The target is the FimD/PapC C-terminal domain-containing protein from Enterobacterales.

Target sequence: SFNSAKVRFIQQSLMTLTHRGKPVPFGAMVSRDDNGSDTIVGEDGEVYLSGLSPAGTLKIQWGEGSDKQCSVKYQLPESKQPLLRLKTECI

Starting nanobody, numbered sequentially along the chain: EVQLVESGGGTVQPGGSLRLSCEVSGTTFRIGLMGWDRQAPGKQRELVATITSFGITKYADSVKGRFAISRDKDKNTVYLEMNNLKPEDTAVYYCDVATFPRGSGRPERSWGQGTQVTVSS

Predicted starting complex, target first:
Amino acid sequence: SFNSAKVRFIQQSLMTLTHRGKPVPFGAMVSRDDNGSDTIVGEDGEVYLSGLSPAGTLKIQWGEGSDKQCSVKYQLPESKQPLLRLKTECI
Amino acid sequence: EVQLVESGGGTVQPGGSLRLSCEVSGTTFRIGLMGWDRQAPGKQRELVATITSFGITKYADSVKGRFAISRDKDKNTVYLEMNNLKPEDTAVYYCDVATFPRGSGRPERSWGQGTQVTVSS
């Protein structure tokens, strides 16, 4: 159908996460506060996030203790680029 | 090419147990996430359990406390121990993995052919 269907461009984001000056470890679990699906951190602290809310908090975990967790507060810039690239500290 | 071989399915009575295995081969990329999905006849595929490379697990509410996912890091193998099986657990169970090609921030997902689990009296 070519009518006025509600096909929308889904914003893709690639965040490069650091914690205490180092990349967040490969395989860390990423939980979103916007009801999006959980994902994991890839190589070099990179995490690929589809359809992320314009602002929110990510929780990152690679163990049980507080020293194996951190949070990212983010605010996406306005952009027409199909992929947003952000470097963000995970505290 | 990534190959996933599931095994361990079968027919059991309600309350019974099964252990599924999935061996992953044919890739040199790091495996970041392994898991199991299932699909019953006439229903949508649903996520059952996942495990990260750090051993962090998540489960669907319907299987919490009855199923346990684990992995063997040395063999690229993931397991699903299914206990106290119920008729509603009857489904084809699919192994899935997420790999990260070098230089890519986007994971690639692959699924196996599936193994049948049938719970009936």

All structures and binding outcomes here come from prediction, and none has been measured.

The first mutant is T52S+F54M+I56L, in the binder's CDR2. T52 rests on target M29, F54 covers target P25, G27, A28 and W62, and I56 meets target M29, Q61 and W62. The modelled interface deteriorates. S52 only grazes the target, M54 gives up A28 and L56 keeps just Q61, so thinner cover over M29 is a plausible cause.

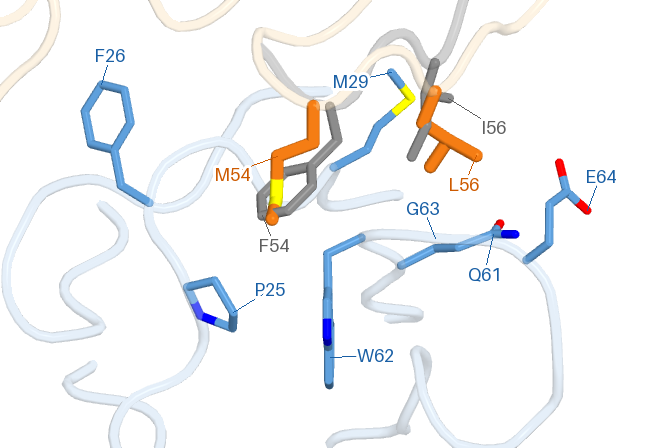
F54M and I56L, with old side chains in gray, new ones in orange and target residues, including M29, Q61 and W62, in blue. In every panel, a dashed line is a polar contact in that particular model; a bond that most other predictions lack is treated as absent in the text.

I31W+F100M+R106S alters CDR1 and CDR3 of the starting design. I31 brushes target F26, F100 lies against target F26, I40 and G42, and R106 hydrogen-bonds to target Y48. Predicted affinity is far lower. The binder cannot be placed reliably, so the damage is hard to assign, although losing the ring at position 100 is a reasonable suspect.

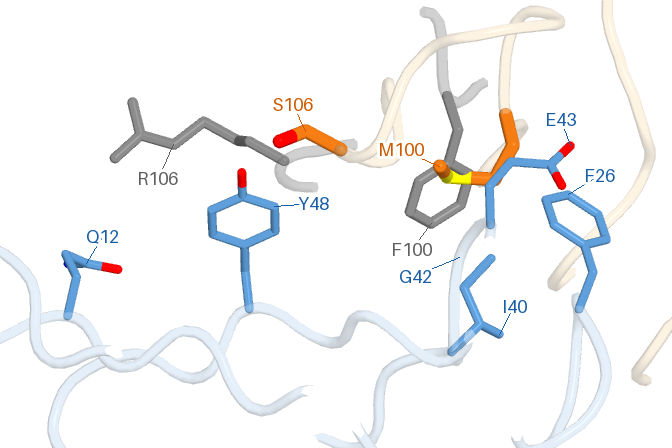
F100M and R106S near target F26, I40, G42 and Y48.

In T52V+I56M+G105R+R106A, the CDR2 substitutions again involve the residues on target M29, while G105 skims target L14, E46 and Y48 and R106 bonds to Y48. The modelled interaction gets weaker. V52 and M56 keep M29, but A106 cannot hydrogen-bond through its side chain. R105 reaches L14 and E46 while sitting close to target R85, which may repel it.

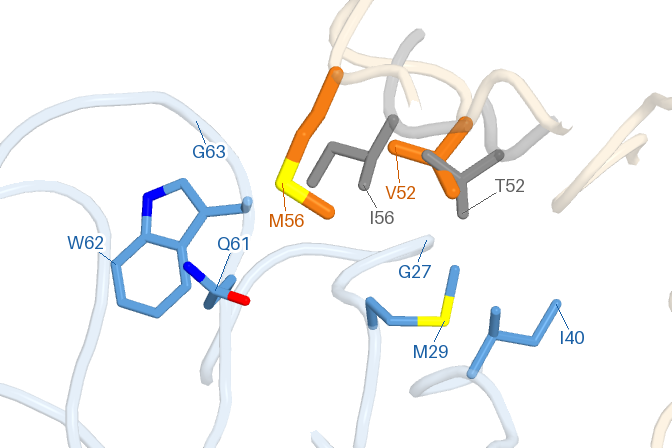
I56M and T52V beside target M29, Q61 and W62.

G32A+T52A+S53G+F54L changes G32 and S53, both marginally in contact with target F26, along with T52 on target M29 and F54 on the target's P25 to W62 patch. This mutant is inferior by the score. A32 settles against target I40 and new hydrogen bonds appear in CDR3, but L54 keeps only G27 and W62, and binder K58 leaves M29. Looser packing around CDR2 may outweigh the gains.

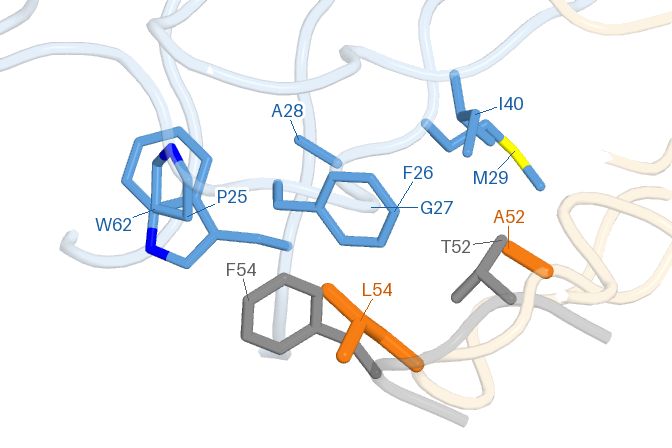
F54L and T52A with target G27, M29 and W62.

F54S+K58I+R102Y+R106M replaces F54 over target W62, K58 in its salt bridge with target D38, R106 on target Y48, and R102, which has no lasting contact. It is expected to be a much weaker binder. No dependable pose emerges, perhaps because the salt bridge and the Y48 hydrogen bond are removed together.

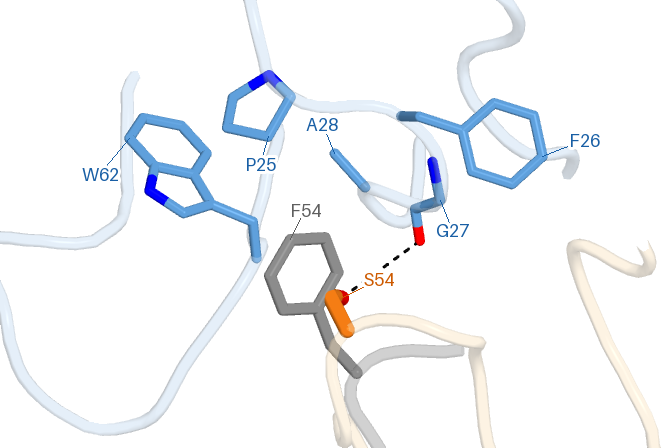
F54S next to target P25, G27 and W62.

Next is L33F+T52N+S53D. Binder L33 sits on target I40, T52 on target M29, and S53 at the edge of target F26 and G27. The modelled interface deteriorates sharply, leaving the binder's position uncertain. Polar and charged groups probably suit this nonpolar surface poorly, and F33 may crowd it.

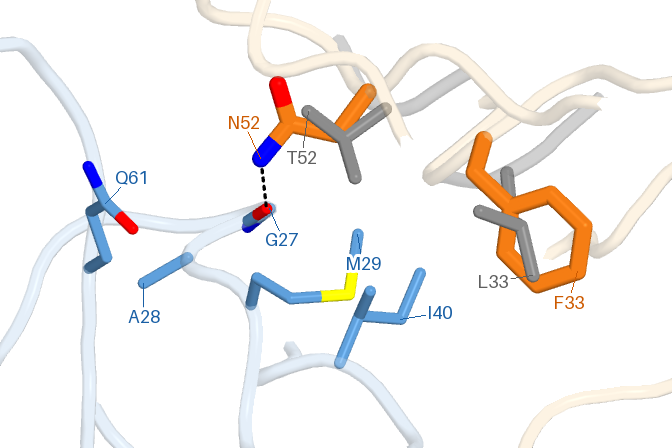
T52N and L33F by target M29 and I40.

R30I+G32I+I56Y+R102V involves R30, which leans on target F26 and pairs with target E43, as well as G32 near target I40, I56 on target M29, Q61 and W62, and the free R102. Predicted affinity is much lower. There is no trustworthy complex to inspect, but the missing salt bridge and the added bulk at position 32 are both candidates.

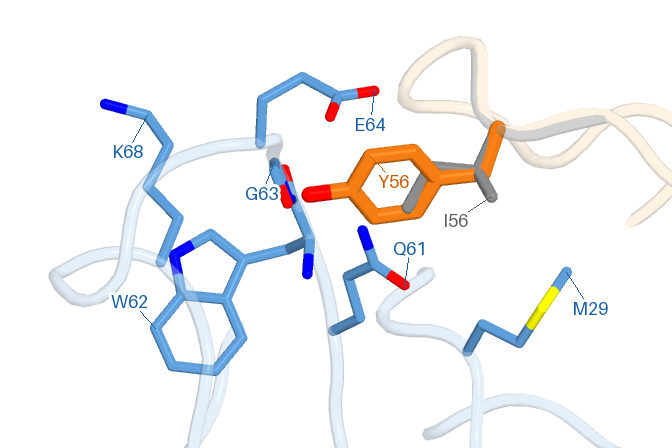
I56Y laid onto the earlier design's pose, near target M29, Q61 and W62.

I31P+T52I+F54Y acts on I31 at the fringe of target F26, T52 on target M29, and F54 over target G27 and W62. The modelled interface improves, and this mutant becomes the baseline. I52 spans target A28 and M29, Y54 hydrogen-bonds to the F26 backbone, and P31 has no stable contact. Binder L33 also extends to target D38 and T39. Fuller nonpolar packing and the new bond could each contribute.

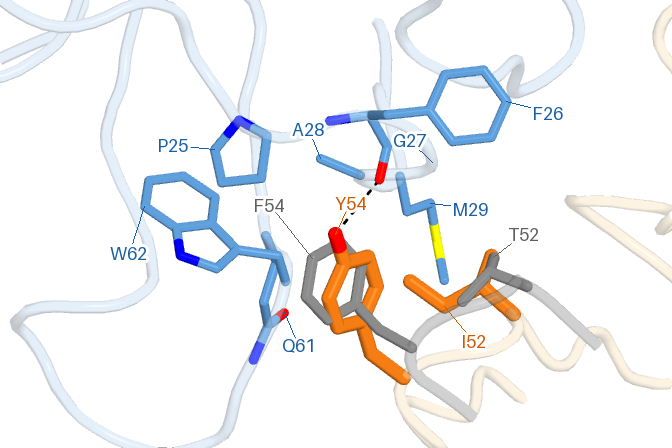
F54Y and T52I against target F26, A28, M29 and W62.

In that baseline G32 grazes target I40, I56 meets target Q61, G63 and E64, and R106 lies on target Y48 while bonding to target Q12. With G32A+I56V+R106I, the modelled interaction gets weaker. A32 adds little, V56 trades E64 for W62, and I106 keeps Y48 without the Q12 bond. Losing the arginine may be the main cost.

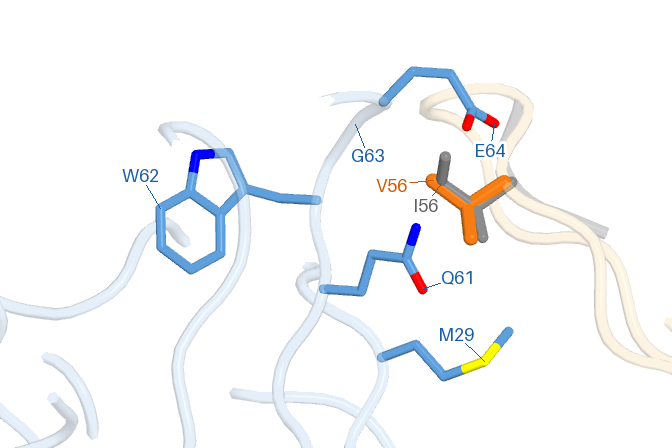
I56V beside target Q61, W62, G63 and E64.

P31I+Y54G+G105S changes the non-contacting P31, Y54 with its bond to target F26, and G105 near target Y48. Predicted affinity is about the same, and the baseline stays. G54 hardly reaches target W62, whereas S105 hydrogen-bonds to target E46 and binder R30 regains packing against E43. Either these gains offset the loss or the ring at position 54 matters less than its contacts suggest.

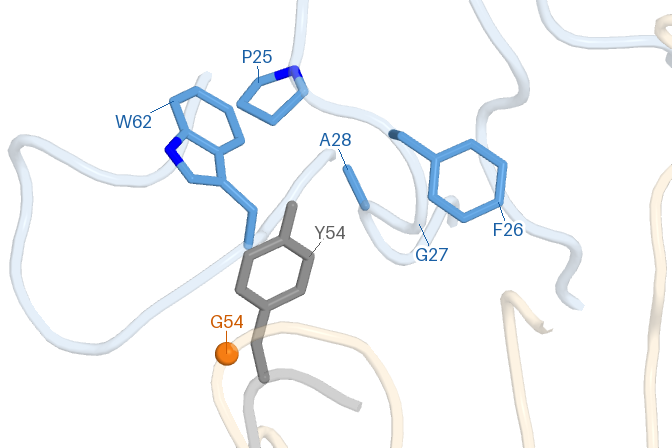
Y54G with target F26, G27 and W62.

G32L+L33T+F100Y+P107R substitutes binder residues that all touch target I40, G32 only lightly. L33 also meets target D38 and T39, and F100 meets target F26 and G42. The mutant is far inferior by the score and has no reliable binding mode. Extra bulk and polarity around I40 probably disrupt a close nonpolar fit.

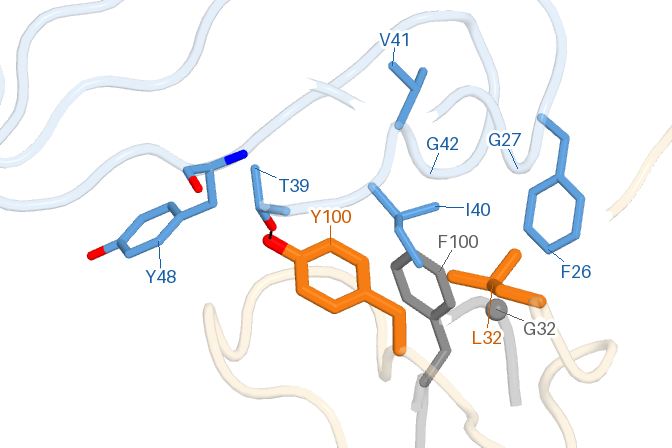
F100Y and G32L around target F26, I40 and G42.

I52S+R106E+R109N takes I52 from target A28 and M29, R106 from target Q12 and Y48, and R109 from its bond with the target D38 backbone. The result is expected to be a weaker binder. S52 scarcely reaches M29, E106 keeps only Y48, and N109 loses touch. The shift toward negative charge may also be unwelcome near target D38 and E46.

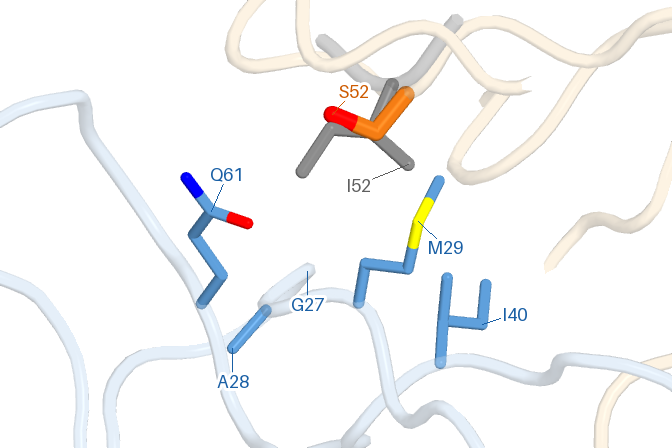
I52S near target A28 and M29.

P31I+G32A+S53V+G105F changes P31 and S53, which have no steady partners, and G32 and G105, which skim target I40 and Y48 respectively. Predicted affinity is higher, making this the new baseline. F105 lies across target L14, Y48 and L83, A32 fits against F26 and I40, and I31 and V53 brush F26. Covering the hydrophobic L14 patch is the likeliest gain, though no mutant tests it alone.

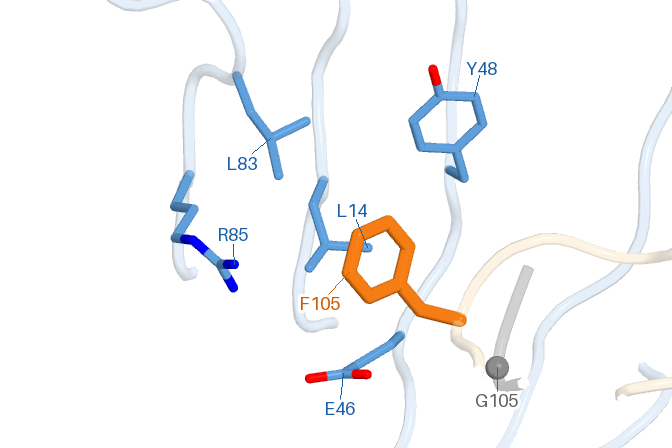
G105F among target L14, Y48 and L83.

R30W+L33W+I52Y+I56V replaces R30 on target F26 and E43, L33 on target I40, I52 on target A28 and M29, and I56 along target Q61, G63 and E64. The modelled interaction gets much weaker. W30 makes no lasting contact, so the salt bridge is gone. W33 and Y52 both press on I40 and may crowd each other, while V56 stays on Q61 and G63.

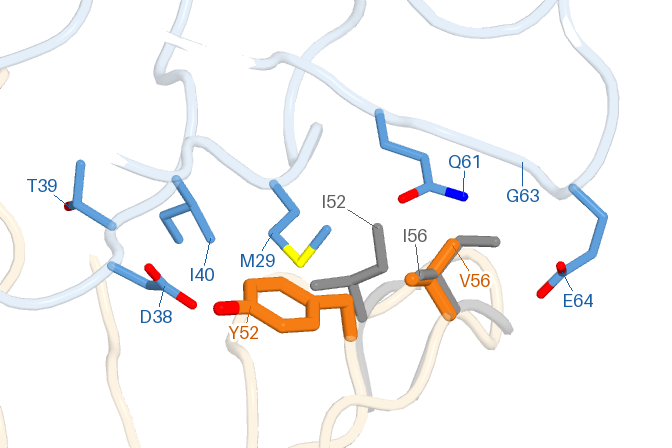
I56V and I52Y with target M29, I40, Q61 and G63.

I52F+V53I+I56N+F100L alters I52 on target A28 and M29, V53 near target F26, I56 by target Q61, and F100 on target F26 and I40 to G42. The modelled interface deteriorates. F52 spreads toward target G63 and N56 bonds to the W62 backbone, but binder Y54 leaves F26 and G27, and L100 touches only F26 and E43. The new CDR2 contacts apparently do not pay for that retreat from I40.

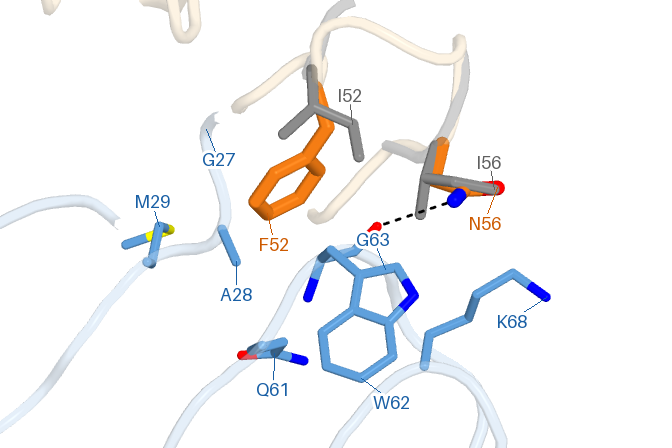
I52F and I56N, with the old binder laid onto the new pose, near target M29, Q61 and W62.

Y54G+I56V+T99V+P101Y changes Y54 on target F26, G27 and W62, I56 on target Q61, G63 and E64, and two CDR3 residues without stable contacts. This mutant is superior by the score and takes over as the baseline. G54 just grazes W62, V56 keeps Q61 and G63, and binder V53 now rests on F26, while V99 and Y101 stay off the target. The contacts do not explain the gain well, and a change in loop shape is one possibility.

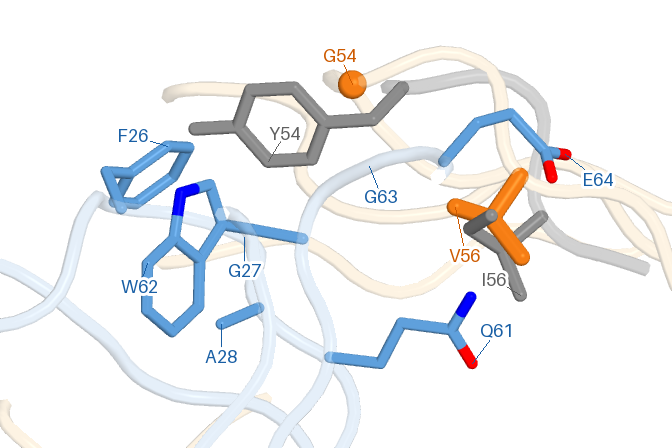
I56V and Y54G beside target F26, Q61, W62 and G63.

R30K+I31F+V53S+F100D substitutes residues grouped around target F26, with R30 also paired to target E43 and F100 covering target I40 to G42. Predicted affinity is far lower, and no pose can be trusted. An aspartate in place of F100 would put a charge on a nonpolar surface near E43, which is probably costly.

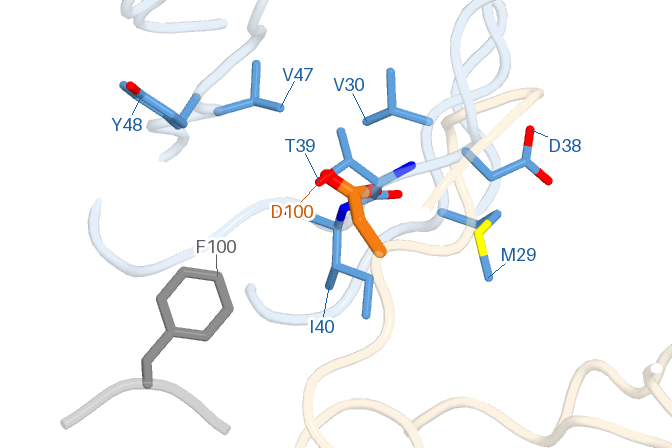
F100D laid onto the earlier design's pose, with target D38, I40 and Y48.

L33I+I52T+F105H+R106H involves L33 on target I40, I52 on target M29 and W62, F105 on target L14, Y48 and L83, and R106 on Y48. The mutant is expected to be a far weaker binder. I33 and H106 keep their partners, but T52 holds only M29 and H105 only L14. Smaller, more polar side chains seem to leave both hydrophobic patches poorly covered.

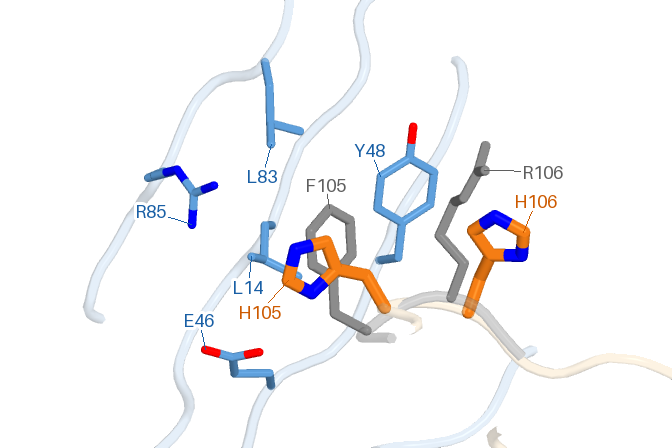
F105H and R106H near target L14, Y48 and L83.

R30F+L33F+G54I+F105Y changes R30 on target F26 and E43, L33 on target I40, G54 near target W62, and F105 on the target's L14 patch. The modelled interaction gets much weaker. Y105 and F33 keep the same partners and I54 meets W62, but F30 cannot pair with E43. Binder A32 also leaves F26 and F100 leaves V41, suggesting a disturbed central fit as well as a lost salt bridge.

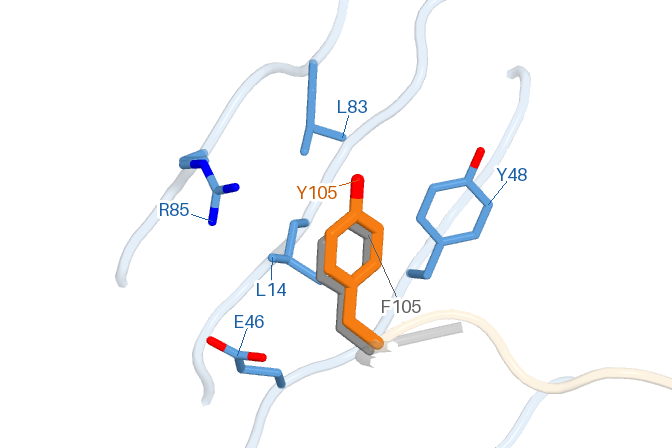
F105Y with target L14, Y48 and L83.

The best design overall is the baseline set by Y54G+I56V+T99V+P101Y. Relative to the start it carries G32A+T52I+S53V+F54G+I56V+T99V+P101Y+G105F. It is predicted to be a much stronger binder, with a confidently modelled interface.

Its sequence is: EVQLVESGGGTVQPGGSLRLSCEVSGTTFRIALMGWDRQAPGKQRELVATIIVGGVTKYADSVKGRFAISRDKDKNTVYLEMNNLKPEDTAVYYCDVAVFYRGSFRPERSWGQGTQVTVSS

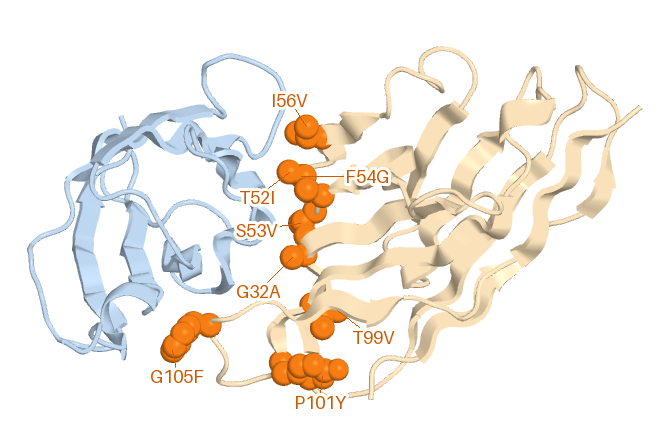
The whole final complex, with the target in pale blue, the binder in pale orange and side chains that differ from the start as orange spheres.

The predictions favor a nonpolar core on target F26 and I40, formed by binder F100, L33, a small A32 and V53. Beside it they favor a medium aliphatic residue, I52, on target M29 and W62, and a phenylalanine at binder position 105 across target L14, Y48 and L83. Around these, they favor keeping binder R30 paired with target E43, K58 with target D38, and R106 against target Y48. Binder position 54 needs no ring when its neighbors suit, and valine is enough at 56 against target Q61 and G63.

The predictions disfavor mutants with polar or aromatic residues at binder position 52, bulky residues at 32, aromatics at 33, or any tested replacement of R30, F100 or R106. Every substitution was made alongside others, so these preferences are inferred from combinations and none is established for a single position.